Student: A phenylalanine in a loop marks the site on my target, the Activator of Hsp90 ATPase homologue 1/2-like C-terminal domain-containing protein.

The target sequence is: MKGVRMASGKDLQVSTFGYISRCPVQVYEAIADPRQLERYFATGGVSGRLETGSTVYWDFVDFPGAFPVQVVSATQAEHIELRWGQANELRSVNFEFEPFRNFTRTKLTITEGSWPLTPAGAQEALGSQMGWTGMLSALKAWLEYGVNLRDGFYKQ

The binder is an antibody Fv, starting as: VH: EVQLLESGGGLVQPGGSLRLSCAASGFPFSYYRMSWVRQAPGKGLELVSDITSKDQKYATYYSDSVKDRFTISRDDSKNTLYLQMNSLRAEDTAVYYCTVAWRYVFLYWGQGTLVTVSS VL: DIQLTQSPSSLSASVGDRVTITCRASQSLIENGIKKLHWYQQKPGKAPKLLIYRGSTLHSGVPSRFSGSGSGTDFTLTISSLQPEDFATYYCQHDGGDPRTFGGGTKVEIK

Structure prediction before any mutation:
């Protein structure tokens, strides 16, 4: 910020979704419970459960370096809001757990923003879109088939 | 299959009391906000009260029209929602619906139970 | 308190007609890009059932002839080609804050 804050009504957001053949609380717990999340996503370790107002640390064996994740709100079976990133550019991540088929299936939507509408911001947003879609796929594989889809995924 | 079955309605005099029950099944009851919505004969819908999940500490809401007269509660071990209605008035005459909500979207509704308050 | 005004309060229409119902809020119902306005159908003698949530998303099993549009304070429910089973009362509902309220309803009748 060189003394001017740019207002943008065109900031980039990304969103991805998938349907998981489990009830919303099971899908929620696969993210909020550190013993599950570290099995398919944050494989380097998760420091604690996602609880409203807490800060947890996520680490990845394929991209080492634990980083803080602020839990803005966590409503079991319904919604999680996280904030993370650079200290002056924190981004919000939202998980929504929408029930389908009489609570036997869940639409999980993951949304993150914002990035500036620039080539660099677009590259970061595209990378984030790819990463969350990978997480969603790994979560589905974990819950429905009991496999760690992320294992070896980034290894040459 | 989600089922919500209301009971406890009936005829009562002004100033009387009734307790409504809603037996819930087919979904994980304890994780969701539950609500009572009423409809006076020939009239529209009014949210009467709701109660949040255990995770949200069972926080309650009451419309001004029923505040201090009605008490919402739930028993998660019995999958049952309750509405204790005291000091009933003629304007409380309505069909009372039990609902389960997702983020204040009322996903499923019971058949309703009729409460008639008259002399 | 947020007020919802539905119009018209009633209408008569024939099978095959395009029907449009409006719901106007006394303040914006957009929060973090989410439209906090939902639509319900109630047939005579039956409980309401969800049609559309968050302005435009069809609930599972709702026919594609139903659509929702609008933003801010003005929302519309459209039935593109009215069918015999669509004669009912339609209610909007907001979740923009306490108290959460319903519109007054729009009764759709056979002409």
């Amino acid at each position: 910020m060189k003394g001017v804050r740019m207002a943008s009504g065109k900031d980039l957001q990304v969103s991805t979704f998938g349907y998981i053949s489990r009830c919303p609380v099971q899908v929620y717990e696969a993210i909020a419970d550190p013993r599950q999340l570290e099995r398919y996503f944050a494989t380097g370790g998760v420091s604690g459960r996602l609880e409203t107002g807490s800060t947890v640390y996520w680490d990845f064996v394929d991209f080492p370096g634990a980083f803080p994740v602020q839990v803005v709100s966590a409503t079991q079976a319904e919604h999680i809001e996280l904030r993370w990133g650079q200290a002056n550019e924190l981004r919000s991540v939202n998980f929504e757990f929408e029930p389908f088929r009489n609570f036997t299936r869940t639409k999980l939507t993951i949304t993150e923003g914002s990035w500036p509408l620039t080539p660099a911001g677009a590259q970061e947003a595209l990378g984030s879109q790819m990463g969350w879609t990978g997480m969603l796929s790994a979560l589905k594989a974990w819950l429905e088939y009991g496999v760690n889809l992320r294992d070896g995924f980034y290894k040459q | 299959e989600v089922q919500l079955l209301e009971s406890g309605g009936g005829l009562v005099q002004p100033g009387g009391s009734l307790r409504l029950s809603c037996a819930a099944s087919g979904f994980p009851f304890s994780y969701y906000r539950m609500s009572w919505v009423r409809q006076a004969p020939g009239k529209g819908l009014e949210l009467v009260s709701d109660i949040t999940s255990k995770d949200q500490k069972y926080a309650t809401y009451y419309s001004d029209s029923v505040k201090d007269r009605f008490t919402i509660s739930r028993d998660d071990s019995k999958n049952t929602l309750y509405l204790q209605m005291n000091s009933l008035r003629a304007e409380d005459t309505a069909v009372y619906y039990c609902t389960v909500a997702w983020r204040y979207v009322f996903l499923y509704w019971g058949q309703g139970t009729l409460v008639t308050v008259s002399s | 308190d947020i007020q919802l005004t539905q119009s018209p309060s009633s209408l008569s229409a024939s099978v095959g007609d395009r029907v449009t119902i409006t719901c106007r809020a006394s303040q914006s119902l957009i929060e973090n890009g989410i439209k906090k306005l939902h639509w319900y159908q109630q047939k005579p003698g039956k409980a309401p059932k969800l049609l559309i949530y968050r302005g435009s998303t069809l609930h599972s099993g709702v026919p594609s002839r139903f659509s929702g549009s609008g933003s801010g304070t003005d929302f519309t429910l459209t039935i593109s080609s009215l069918q015999p089973e669509d004669f009912a009362t339609y209610y909007c509902q907001h979740d923009g804050g306490d108290p959460r309220t319903f519109g007054g309803g729009t009764k759709v009748e056979i002409k």

How do they meet?

Tutor: Every structure and every change in binding here is a computer prediction, with nothing measured. Numbering runs sequentially along each chain, and binder residues are labelled heavy or light. That phenylalanine, the target's F103, is surrounded by heavy V2, F27, P28, Y32 and Y108. Nearby, heavy W102 lies along the target strand from F97 to P99, while heavy R103 and light R54 form salt bridges with the target's E96.

Student: Does heavy Y32W weaken the interaction?

Tutor: Yes, the predicted interaction weakens sharply. This CDR-H1 tyrosine rests against the target's A77 and F103. With tryptophan, no reliable bound arrangement emerges. The larger ring may not fit, but there are no new contacts to check that against.

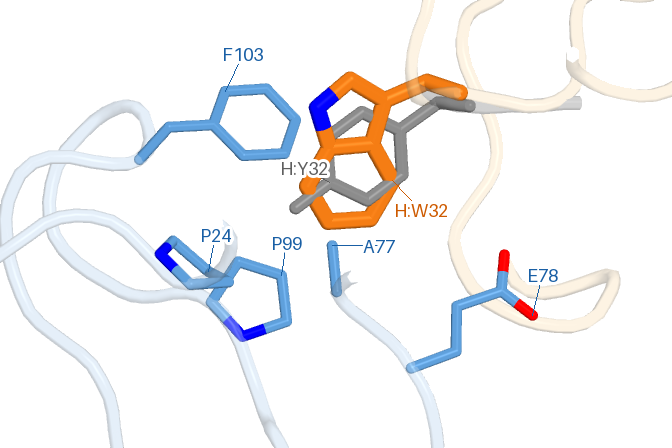
Heavy Y32W near target A77, E78 and F103, with the old side chain gray, the new one orange and target residues blue. These views use one predicted model apiece and draw its polar contacts as dashes; a bond that most other predictions lack is treated as absent in the text.

Student: I'm thinking about heavy Y31S/Y32N. Worth it?

Tutor: Not for binding; little change is expected. Serine keeps heavy Y31's contacts with the target's V25 and Q76, while asparagine keeps target F103 but loses A77. Meanwhile heavy P28 reaches target C23 and V25, and heavy Q56 hydrogen-bonds to the target's A74 backbone. Those gains may offset the lost rings. The parent sequence stays.

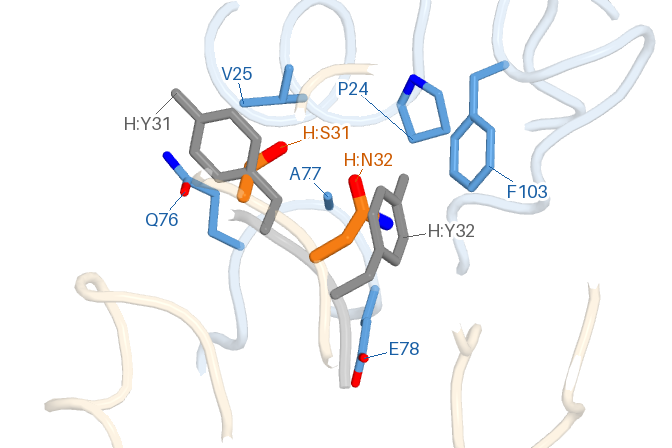
Heavy Y31S/Y32N with target V25, Q76, A77 and F103.

Student: Comment on whether heavy W102M with light S60L favours or disfavours binding.

Tutor: It strongly disfavours predicted binding. Heavy W102, in CDR-H3, covers the target's F97, E98 and P99 and hydrogen-bonds to the F97 backbone, whereas light S60, in CDR-L2, has no lasting contact. The variant cannot be placed with confidence. Trading a broad, rigid ring for flexible methionine is the likelier cause, though neither swap is isolated.

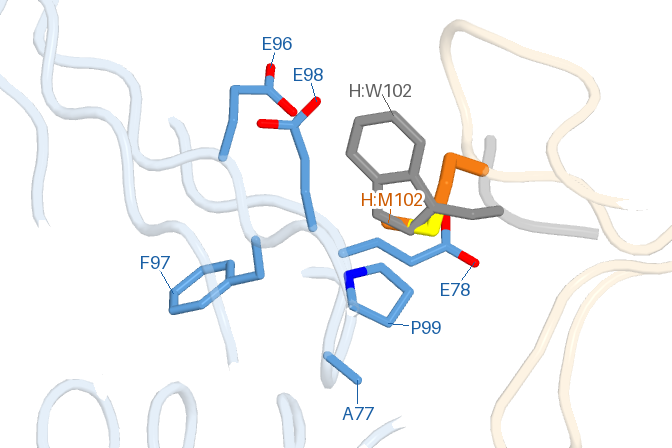
Heavy W102M beside target F97, E98 and P99.

Student: Does heavy L107F weaken the interaction?

Tutor: Yes, it is predicted to. The CDR-H3 leucine only grazes the target's P99 and F103. Phenylalanine settles against P99, and heavy W102 and Y108 gain hydrogen bonds to the target backbone. However, heavy V2 and P28 lose target F103, and light Y53 stops pressing against target E98. The extra bulk seems to disturb more useful packing than it adds.

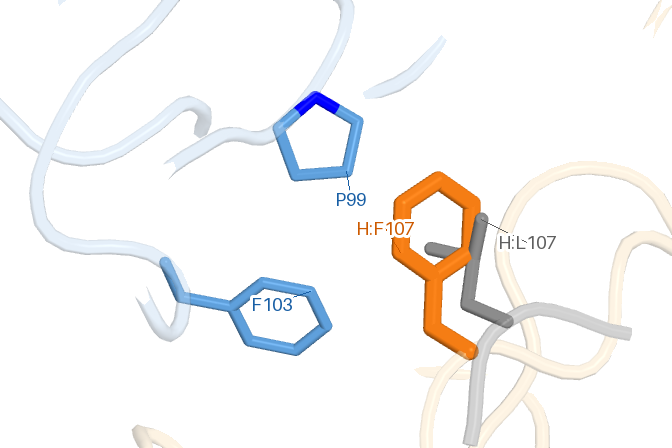
Heavy L107F with target P99 and F103.

Student: Would heavy Y108R with light R54N be worth it?

Tutor: Probably not; binding is predicted to fall. Heavy Y108, at the end of CDR-H3, gives up its ring contact with the target's F103, and the arginine hydrogen-bonds to target N102 instead. In CDR-L2, the short, neutral asparagine loses light R54's salt bridge to target E96. Either loss could be responsible.

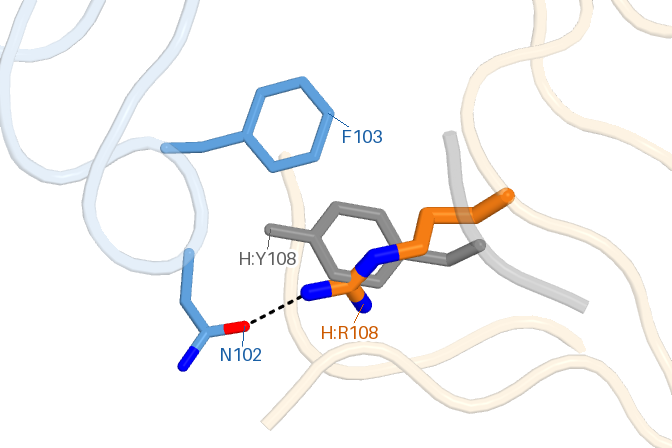
Heavy Y108R beside target N102 and F103.

Student: Does heavy Y104L favour or disfavour binding?

Tutor: It favours binding in the prediction, and this variant becomes the parent sequence. Neither side chain at this CDR-H3 position keeps contact with the target. The gains appear in CDR-H1, where heavy Y31 reaches target A77 and heavy Y32 reaches target E78. Perhaps the smaller residue lets the loops settle differently.

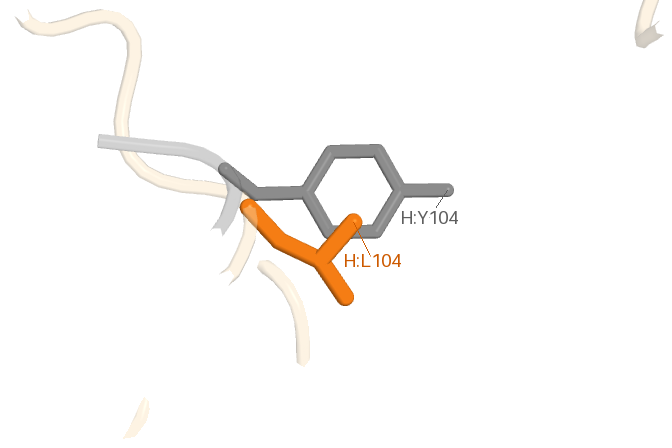
Heavy Y104L, with no target residue close enough to draw.

Student: On that new parent sequence, does heavy Y31R weaken the interaction?

Tutor: Yes, a large loss is predicted. The tyrosine lies against the target's V25, Q76 and A77, and with arginine the model finds no dependable placement. Serine was tolerated here in the earlier pair, so a ring may be dispensable. A long, charged side chain may simply suit this uncharged patch poorly.

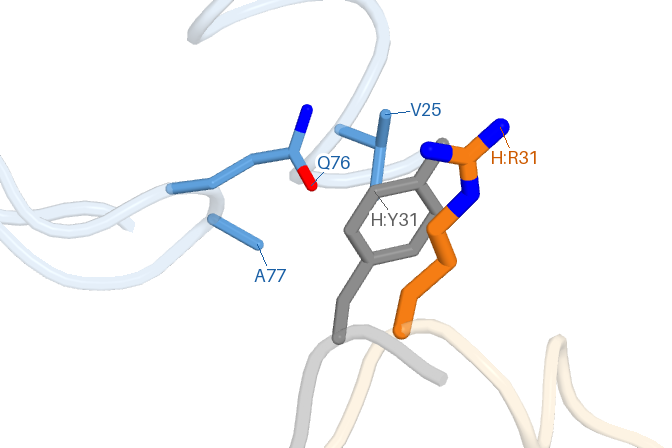
Heavy Y31R near target V25, Q76 and A77.

Student: How about heavy A101L? Worth it?

Tutor: Probably, yes. A gain in binding is predicted, so it joins heavy Y104L in the parent sequence. Both alanine and leucine only brush the target's E78, and heavy V2 loses a backbone hydrogen bond to target N102, so the contacts don't explain the gain. Leucine might support CDR-H3 from within.

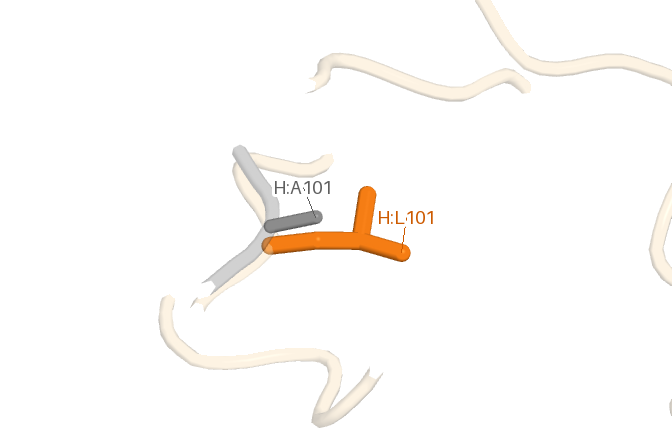
Heavy A101L, with no target residue near enough to show.

Student: Comment on whether heavy Y32L favours or disfavours binding.

Tutor: It disfavours modelled binding by a wide margin. In this parent sequence the tyrosine spans the target's E78 and F103. Leucine keeps only F103, and neighbouring heavy Y31 loses target A77. A hydrophobic side chain alone apparently cannot replace tyrosine's flat shape and polar tip.

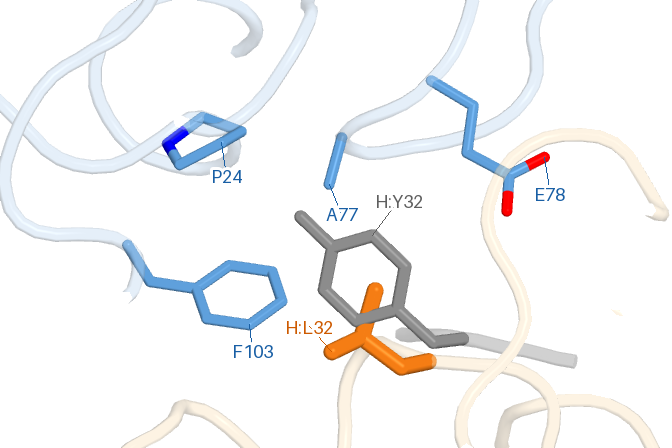
Heavy Y32L with target A77, E78 and F103.

Student: Does heavy R103L weaken the interaction?

Tutor: Yes, the computed interaction is weaker. This CDR-H3 arginine leans on the target's H79 and pairs with its E96. Leucine touches target E78 and E96 but cannot form a salt bridge, and heavy W102 loses its own contact with E96. Putting a nonpolar group beside acidic residues is probably a poor trade for a complementary charge.

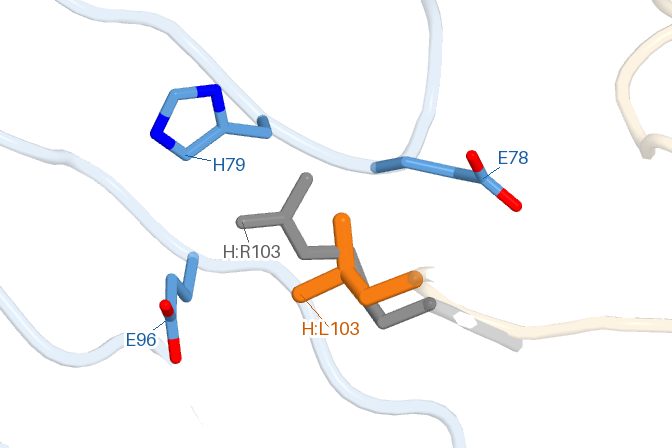
Heavy R103L among target E78, H79 and E96.

Student: I'm considering heavy W102Y. Is it worth it?

Tutor: Probably not; a drop in binding is expected. Tyrosine covers the same target stretch, E96 to P99, and also touches E78. It hydrogen-bonds to target E96 and the E98 backbone, but tryptophan's bond to the F97 backbone is gone. That particular bond, or the broader ring, seems to matter more than the added contacts.

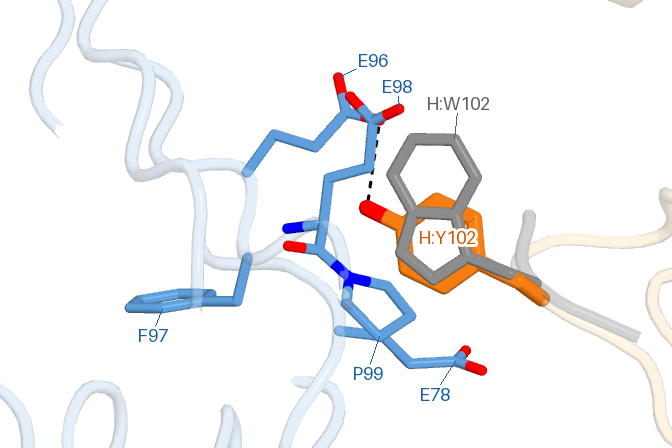
Heavy W102Y along target E78 and E96 to P99.

Student: Does heavy V105I with light H59R favour or disfavour binding?

Tutor: The pair is predicted to favour binding, and both swaps enter the parent sequence. They lie in CDR-H3 and CDR-L2 respectively, and neither position holds a contact with the target before or after. Loop packing or added positive charge near an acidic site could contribute, but the contacts offer no explanation, and neither swap can take the credit alone.

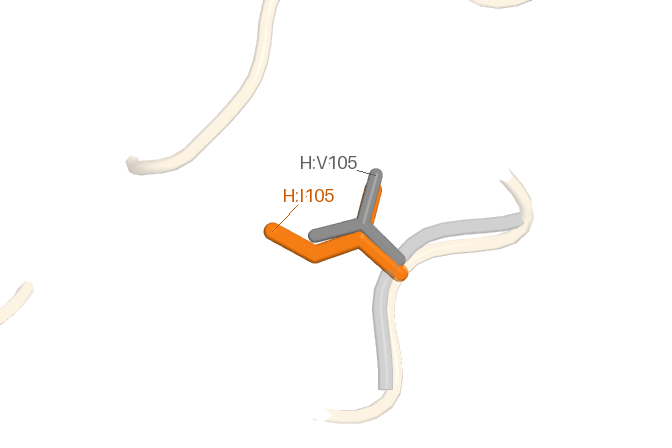
Heavy V105I, with no target residue within drawing range.

Student: Does heavy Y32T weaken the interaction?

Tutor: Yes, the predicted weakening is large. The short threonine loses both target E78 and F103, and heavy Y31 loses target A77. New contacts, from heavy P28 to target C23, heavy R103 to target E78 and heavy Y108 to the target's N102 backbone, apparently don't compensate. Tyrosine seems to fit particularly well, although the tolerated heavy Y31S/Y32N pair suggests the loop has another way to sit.

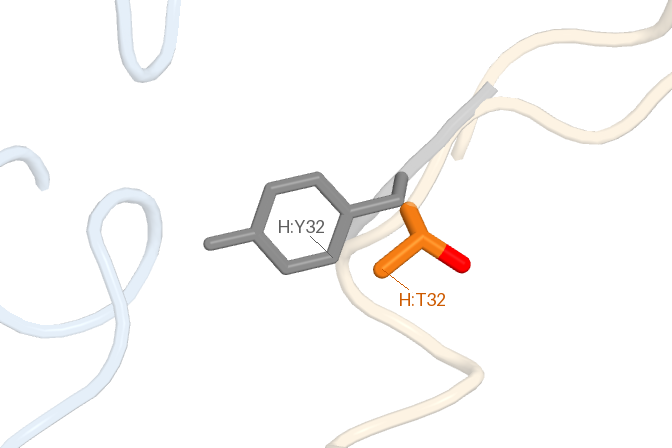
Heavy Y32T, with the old binder laid onto the new pose and no target residue close enough to draw.

Student: And light P99D, is that worth it?

Tutor: Not for binding; essentially no change is expected. This CDR-L3 position has no persistent contact with the target as proline or aspartate, which may be why the new charge matters so little. The parent sequence keeps proline.

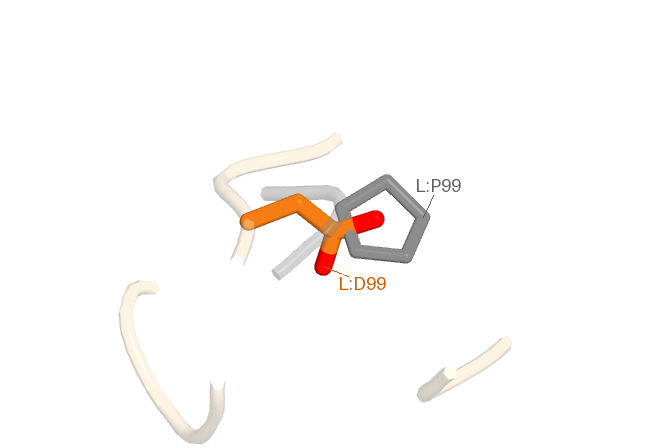
Light P99D, with no target residue close enough to show.

Student: Comment on whether heavy P28W favours or disfavours binding.

Tutor: It disfavours binding, according to the prediction. This CDR-H1 proline sits against the target's F103, while tryptophan contacts target C23 and V25 instead. The new surface seems not to repay the loss of F103, and the loop may also miss proline's rigidity.

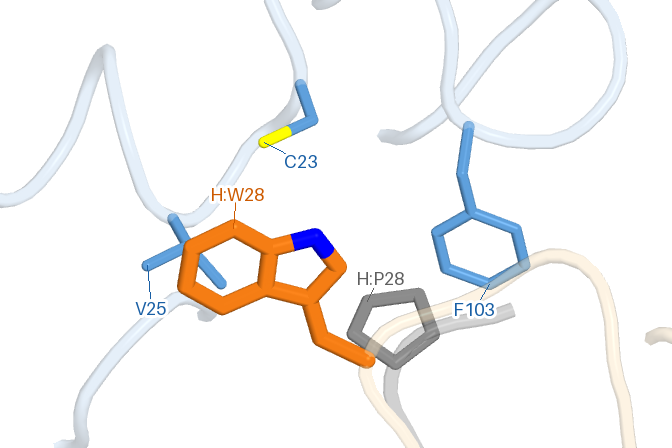
Heavy P28W with target C23, V25 and F103.

Student: Which design comes out best overall?

Tutor: The one carrying heavy A101L/Y104L/V105I and light H59R. Its predicted binding is far better than the start's, and its interface is modelled with confidence.

Its sequence is: VH: EVQLLESGGGLVQPGGSLRLSCAASGFPFSYYRMSWVRQAPGKGLELVSDITSKDQKYATYYSDSVKDRFTISRDDSKNTLYLQMNSLRAEDTAVYYCTVLWRLIFLYWGQGTLVTVSS VL: DIQLTQSPSSLSASVGDRVTITCRASQSLIENGIKKLHWYQQKPGKAPKLLIYRGSTLRSGVPSRFSGSGSGTDFTLTISSLQPEDFATYYCQHDGGDPRTFGGGTKVEIK

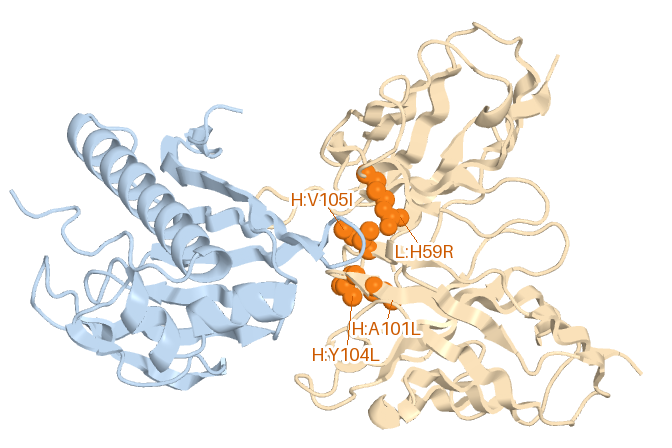
The whole final complex, with the target pale blue, the binder pale orange and side chains that differ from the start as orange spheres.

Student: So what does this target want from a binder?

Tutor: The predictions favour keeping the target's F103 enclosed by rings and nonpolar side chains: heavy V2, F27, P28, Y32 and Y108. Along the target's E96 to P99, they favour tryptophan at heavy 102, with its backbone hydrogen bond, and positive charge facing E96 from heavy R103 and light R54, though the latter is only swapped as part of a pair. Light Y53 hydrogen-bonds to target E98, and light S60 touches target F100. Heavy Y31, D55 and Q56 cover the target's T75 to A77.

The predicted gains come from positions with little or no direct contact, and each includes an aliphatic swap in CDR-H3. The predictions argue against replacing heavy Y32 alone, putting arginine at heavy 31, removing the charge at heavy 103, and adding bulky rings at heavy 28 or 107 that cost contact with the target's F103.